Engineer: The binder covers strands and loops of coenzyme PQQ synthesis protein D from Intestinibacter bartlettii, a surface mixing greasy and charged side chains.

The target sequence is: MWFNVIMKIKSGYIFRNIADQPMVIPVSDRIADFNGIISLNEAGAFLWRLLEPGAERDELISALLGEYDLSRTDAEKDVDDFIKILSERNVLENQ

The starting minibinder is: NKEISKEIKEKILELLKDKNKEEQKEILLKLLKDDDITLKEFKIIMQIYYKLFGDDVDEYTEKVIDKKARYFKKKAKEKQKKQNQ

Computed backbone of the complex, before any changes:
């Protein structure tokens, strides 16, 4: 078994910039109510786009470090916080 | 709450019933342009639109959605400003 878990966004989400706000719109047959739309900040949108085809935790951290002026500790925290939010929203493929 | 959102969604889907895609797009556009829709209704209409037409995105409809989203964003800022006085 591979040591790094590949995390991937479930099918049924559409990413759009609307009114200069990155948004994720649930469109699957699993019903999302009006509170199902996810508004993302710039870093969140960056990570979301990497997670769409699938990514490992270290890939996300490395991408943040390459894109933003962050310490590794801060990048690790930002990635882990983002993954936690996505997991709580049940948007990651089966784990 | 979720029960109200489900009722709104079902009412909209009933308007779209037995319509072709072009008719459904026109109905959704009229709803998006309605000056009296709430933020909750706007989000539900937008979700239905992208579910039906996500891969066939019409530039005009996206401009309508963007304009309405900017309207609600502006209203939220005005409410926040009043609360901070």
């Amino acid at each position: 078994m591979w040591f790094n878990v590949i995390m991937k966004i479930k099918s049924g989400y559409i990413f759009r910039n609307i009114a200069d706000q990155p948004m994720v719109i649930p469109v699957s047959d699993r019903i999302a109510d009006f509170n199902g739309i996810i508004s993302l900040n710039e870093a969140g949108a960056f990570l979301w786009r990497l997670l769409e085809p699938g990514a490992e935790r270290d890939e996300l951290i490395s991408a943040l470090l390459g894109e933003y002026d962050l310490s590794r500790t801060d990048a690790e925290k930002d990635v882990d916080d983002f993954i936690k939010i996505l997991s709580e929203r049940n948007v990651l493929e089966n784990q | 709450n979720k029960e109200i959102s489900k009722e709104i969604k079902e009412k909209i889907l009933e308007l779209l019933k037995d319509k072709n895609k072009e008719e459904q797009k026109e109905i959704l556009l009229k709803l998006l342009k309605d000056d009296d829709i709430t933020l909750k209704e706007f989000k539900i209409i937008m979700q239905i639109y992208y579910k039906l037409f996500g891969d066939d995105v019409d530039e005009y409809t996206e401009k309508v959605i963007d304009k309405k989203a900017r309207y609600f964003k502006k209203k939220a800022k005005e409410k926040q400003k009043k609360q901070n006085q």

Analyst: All structures and outcomes here are computed, not measured. The binder's third helix lies against target Ile25, Val27, Phe34 and Ile37, its first also touches Phe34, and its fourth meets target Ile18, Ala19 and Asp20. Each mutant is compared with the parent, the best binder so far.

Engineer: What comes of valine in place of Ile44 and lysine in place of Arg70 in the binder?

Analyst: The pair is predicted to be deleterious. The shorter valine loses target Phe34. Lysine, though still positive, keeps target Ala19 but drops the salt bridge to Asp20.

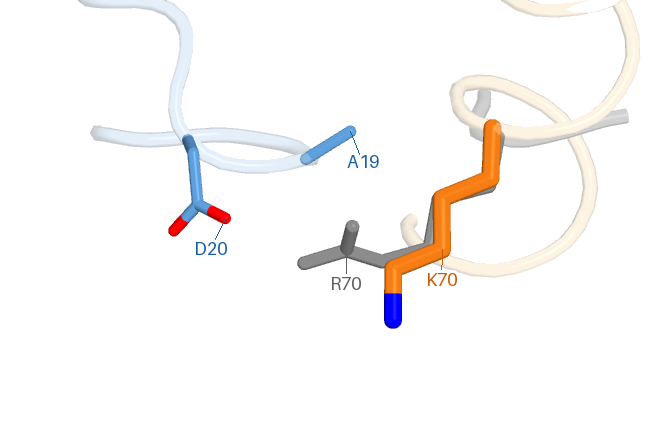
Lysine in place of Arg70 near target Ala19 and Asp20, with the old side chain gray, the new orange and target residues blue. Each close-up shows one of several predicted models, with close polar atoms joined by dashes; the text counts only contacts that most of the models share.

Engineer: Phenylalanine in place of Met46, with leucine in place of Arg70?

Analyst: That is predicted to be damaging. The ring packs against target Ile18, Ile25 and Ile37, where methionine made little contact, but leucine cannot pair with target Asp20, which may outweigh the gain.

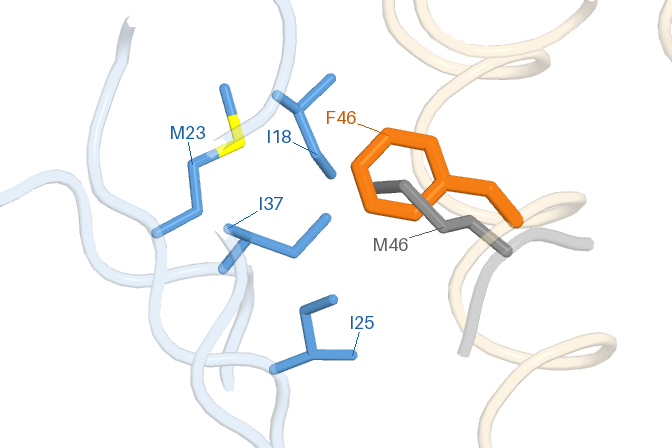
Phenylalanine in place of Met46, with target Ile18, Ile25 and Ile37.

Engineer: Isoleucine in place of Leu52 and histidine in place of Gly54?

Analyst: These are predicted to be beneficial, and become part of the parent. Loop position 54 trades a backbone hydrogen bond to target Arg16 for packing on Ile14, a plausible source of the gain. Position 52 makes no lasting target contact either way.

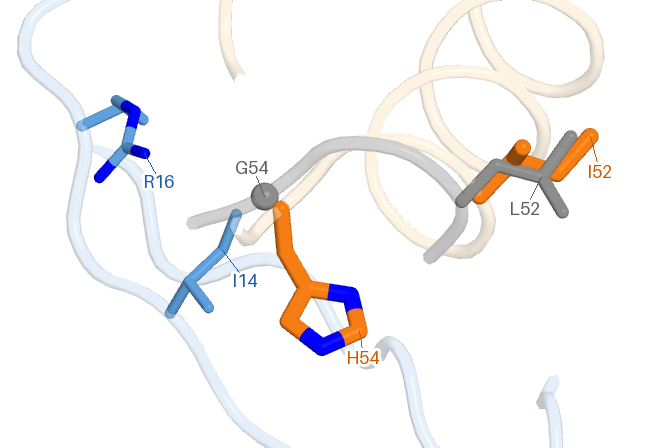
Histidine in place of Gly54 and isoleucine in place of Leu52, with target Ile14 and Arg16.

Engineer: Alanine in place of Lys9 and Asp66, valine in place of Ile44, and methionine in place of Arg70?

Analyst: The prediction is strongly deleterious. Ala9 reaches target Phe34, but Val44 only grazes it, and the fourth helix loses bonds to target Ala19 and Asp20. Binder Gln47 and Lys51 also release target Pro26 and Asp29.

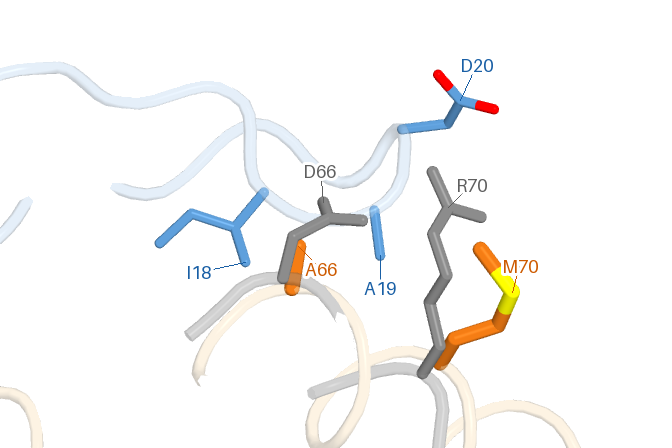
Methionine in place of Arg70 and alanine in place of Asp66, with target Ile18, Ala19 and Asp20.

Engineer: Leucine in place of Tyr50, tryptophan in place of Asp66?

Analyst: They are predicted to be very damaging, with no reliable placement of the binder. Tyr50 covers target Ile14, Arg16 and Ile25 in the parent, and Asp66 bonds to the Ala19 backbone. Leucine may cover too little, or tryptophan crowd the loop.

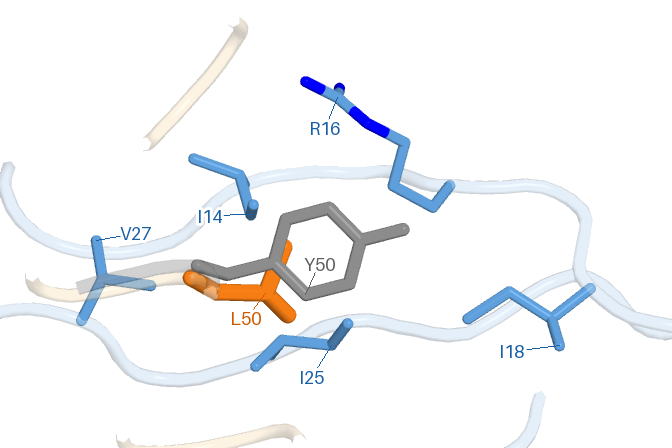
Leucine in place of Tyr50, overlaid on the parent's pose, with target Ile14, Arg16 and Ile25.

Engineer: Consider leucine in place of Lys40, phenylalanine in place of Tyr50, serine in place of Lys51 and glycine in place of Ala69.

Analyst: This mutant is predicted to be neutral, so the parent stays. Phe50 keeps tyrosine's contacts, suggesting the hydroxyl is dispensable. Ser51 exchanges target Val27 and Asp29 for a hydrogen bond to the Ser28 backbone. Leu40 loses target Phe34, while position 69 remains marginal.

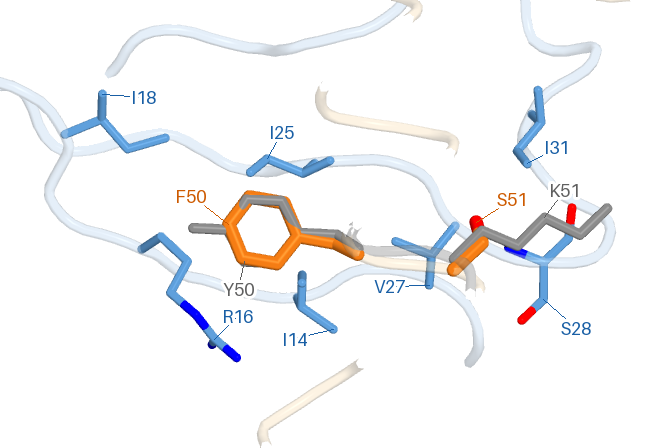
Phenylalanine in place of Tyr50 and serine in place of Lys51, with target Ile14, Ile25 and Ser28.

Engineer: And leucine in place of Lys40 with threonine in place of Arg70?

Analyst: Together they are predicted to be highly deleterious. Short, uncharged threonine loses target Asp20, and binder Glu62 loses its salt bridge to target Arg16. Leu40 again misses target Phe34, but it appeared in the neutral mutant, so threonine is the likelier cause.

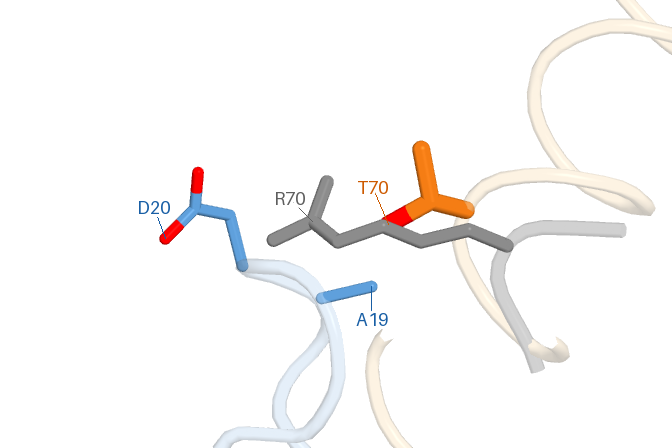
Threonine in place of Arg70, with target Ala19 and Asp20.

Engineer: Alanine in place of Lys40, phenylalanine in place of Tyr50, glycine in place of His54, glutamine in place of Asp66?

Analyst: The set is predicted to be damaging. Gln66 adds contacts with target Asn17 and Ile18, but Gly54 hardly reaches target Ile14. Binder positions 40 and 44 leave target Phe34, and Arg70 leaves target Asp20.

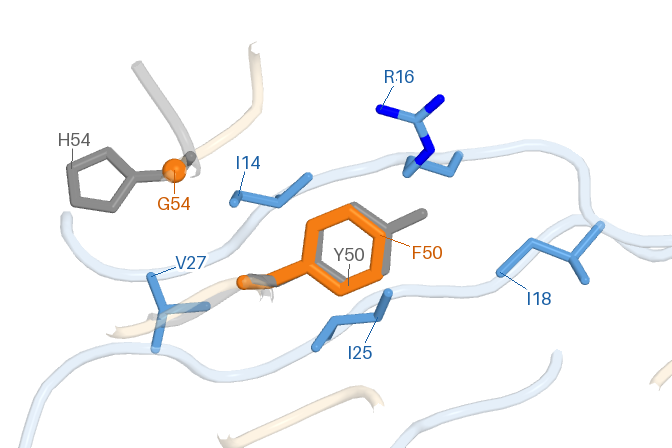
Phenylalanine in place of Tyr50 and glycine in place of His54, with target Ile14, Arg16 and Ile25.

Engineer: What about methionine in place of Ile44 and tryptophan in place of Ile65?

Analyst: A severely deleterious effect is predicted, and the binder's position becomes uncertain. The isoleucines rest on target Phe34 and Ile18 respectively, so greasiness alone seems insufficient, and shape may matter.

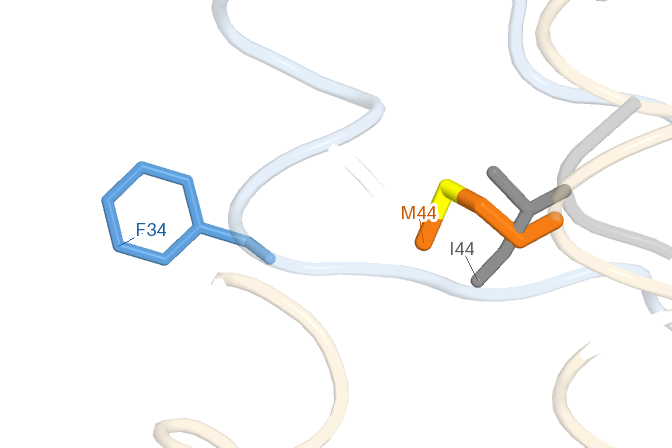
Methionine in place of Ile44, with target Phe34.

Engineer: Alanine in place of Glu62, histidine in place of Arg70?

Analyst: That is predicted to be heavily damaging, leaving no trustworthy complex. The mutations remove the charges that pair with target Arg16 and Asp20, a likely explanation.

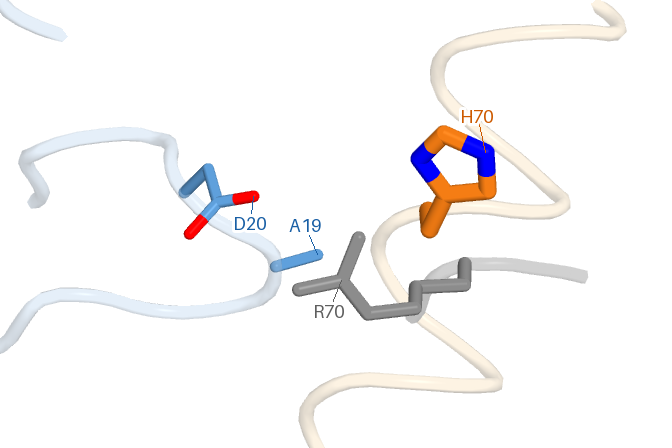
Histidine in place of Arg70, with target Ala19 and Asp20.

Engineer: Glutamate in place of Gln47, arginine in place of Lys51 and Asp66, and glutamine in place of Arg70?

Analyst: This combination is predicted to be strongly deleterious, with no dependable pose. Gln47 packs on target Ile25 and Ile37 and hydrogen-bonds to the Pro26 backbone. Glutamate's side chain cannot donate that bond, though the other mutations may contribute.

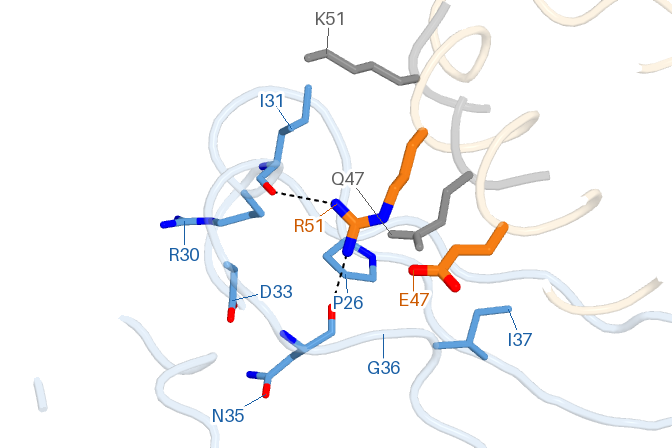
Glutamate in place of Gln47 and arginine in place of Lys51, with target Pro26, Ile31 and Ile37.

Engineer: Methionine in place of Lys40, threonine in place of Met46, glutamate in place of Val57, isoleucine in place of Arg70?

Analyst: These are predicted to be very damaging. The binder docks differently, with Ile70 against target Ile38, Leu40 and Ile85, and Thr46 against target Ile25. The new greasy contacts apparently cannot replace the original arrangement.

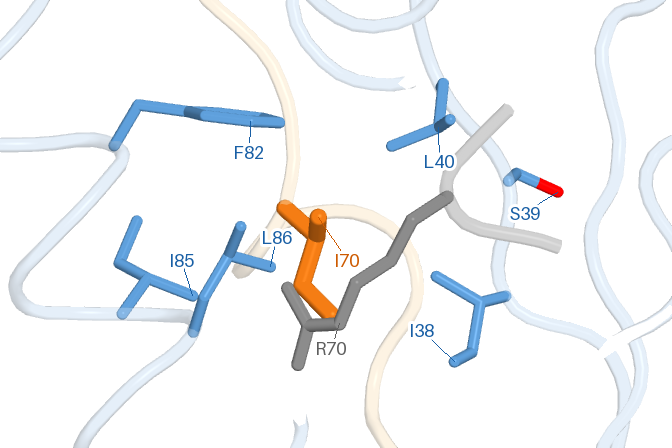
Isoleucine in place of Arg70, the parent overlaid on the new pose, with target Ile38, Leu40 and Ile85.

Engineer: Arginine in place of Lys9 and Lys40, tyrosine in place of Glu62, glutamate in place of Arg70?

Analyst: The outcome is predicted to be sharply deleterious, and no pose is convincing. Tyrosine cannot form the salt bridge to target Arg16, and glutamate would probably repel target Asp20.

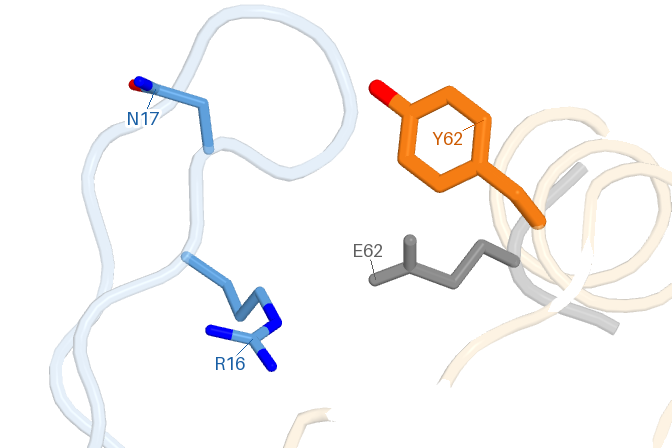
Tyrosine in place of Glu62, overlaid on the parent's pose, with target Arg16 and Asn17.

Engineer: Alanine in place of Lys43, glutamate in place of Ala69?

Analyst: The pair is predicted to be severely damaging, with docking unresolved. Alanine lacks the chain that lies on target Ile37, while glutamate may bring unwelcome bulk and charge beside target Ile18 and Ala19.

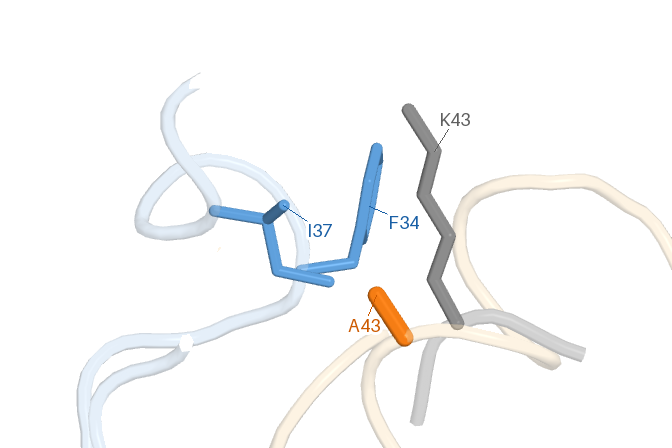
Alanine in place of Lys43, overlaid on the parent's pose, with target Phe34 and Ile37.

Engineer: Leucine in place of Ser5, phenylalanine in place of Lys40, arginine in place of Ile65, glutamine in place of Arg70?

Analyst: They are predicted to be highly deleterious, again without a credible pose. Positions 5 and 40 both gain bulk beside target Phe34, a charge replaces the isoleucine on target Ile18, and target Asp20 loses its positive partner. Any of these could matter.

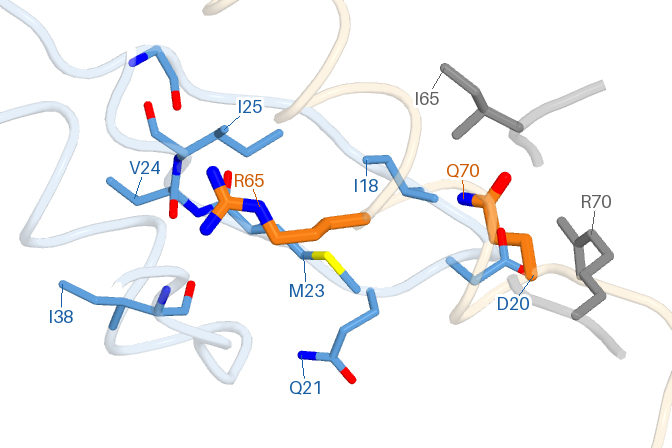
Glutamine in place of Arg70 and arginine in place of Ile65, overlaid on the parent's pose, with target Ile18 and Asp20.

Engineer: Glycine in place of Asp18 and histidine in place of Lys43?

Analyst: This mutant is predicted to be advantageous and becomes the parent. Histidine rests on target Ile37 as lysine did, and binder position 18 stays off the interface. Binder Lys9 gains a salt bridge to target Asp29, but some packing on target Phe34 and Pro26 disappears, so contacts don't clearly explain the gain.

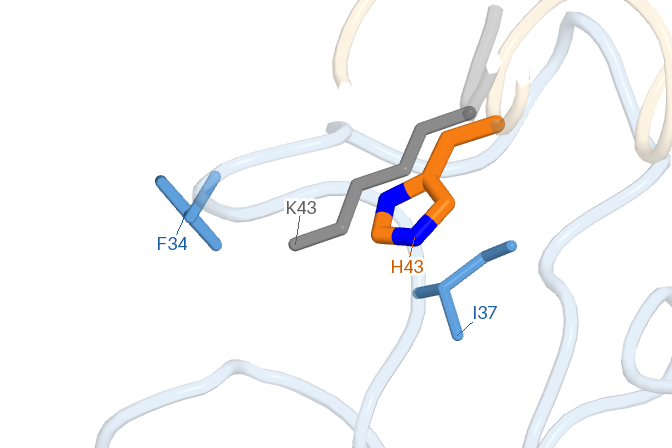
Histidine in place of Lys43, with target Phe34 and Ile37.

Engineer: Tyrosine in place of Lys9, threonine in place of Ile45, phenylalanine in place of Tyr50, serine in place of Lys51?

Analyst: The group is predicted to be beneficial and carries forward. Tyr9 trades its salt bridge for packing on target Ile31 and Phe34, and binder Lys2, Ser5 and Lys6 join in around target Phe34 and Asn35. Phe50 covers target Ile14 and Ile25, Ser51 bonds to the Ser28 backbone, and Thr45 makes no steady contact. Since Phe50 and Ser51 featured in the neutral mutant, the first helix plausibly drives the gain.

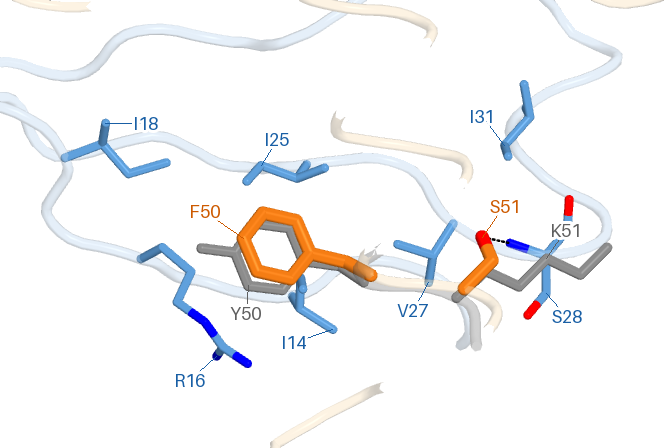
Phenylalanine in place of Tyr50 and serine in place of Lys51, with target Ile14, Ile25 and Ser28.

Engineer: Leucine in place of Met46, glutamine in place of Asp66?

Analyst: That is predicted to be tolerated, without gain, so the parent stands. Position 46 remains peripheral. Gln66 keeps the bond to the target's Ala19 backbone and packs on Ile18, perhaps offsetting binder Arg70's lost salt bridge.

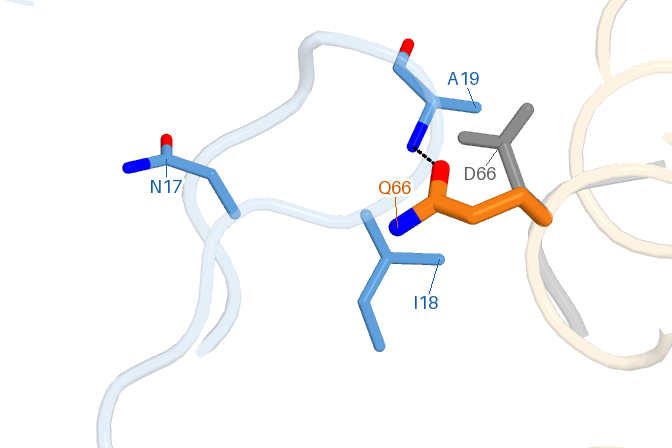
Glutamine in place of Asp66, with target Asn17, Ile18 and Ala19.

Engineer: Which design comes out best?

Analyst: The current parent, predicted to bind far better than the start, with a confidently modeled interface: NKEISKEIYEKILELLKGKNKEEQKEILLKLLKDDDITLKEFHITMQIYFSIFHDDVDEYTEKVIDKKARYFKKKAKEKQKKQNQ

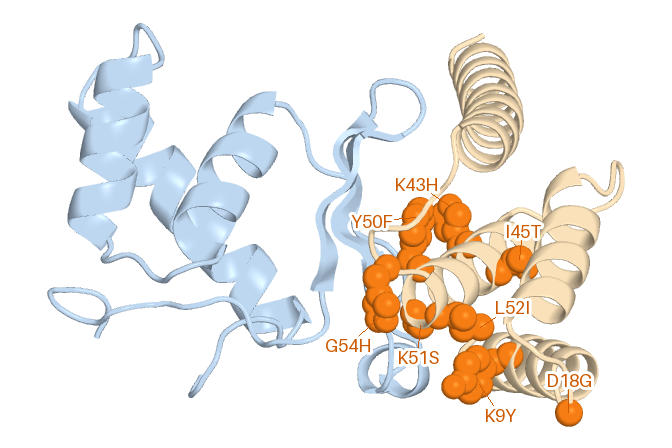
The final complex, target pale blue and binder pale orange, with side chains differing from the start as orange spheres.

Engineer: What does this target want from a binder?

Analyst: The predictions favor covering its greasy patches: binder Tyr9 on target Ile31 and Phe34, His43 on Ile37, Phe50 on Ile14 and Ile25, and Ile65 on Ile18. They favor histidine at binder position 54, and polar side chains at 47, 51, 66 and 73 that hydrogen-bond to the target backbone. They also favor opposite charges, with binder Asp55 facing target Arg16 and binder Arg70 facing target Asp20.

Every mutant replacing Arg70 fares worse, though none changes it alone. With the same caution, the predictions argue against tryptophan at 65 or 66, new charges at 47, 65 or 69, alanine at 43, and losing the ring at 50.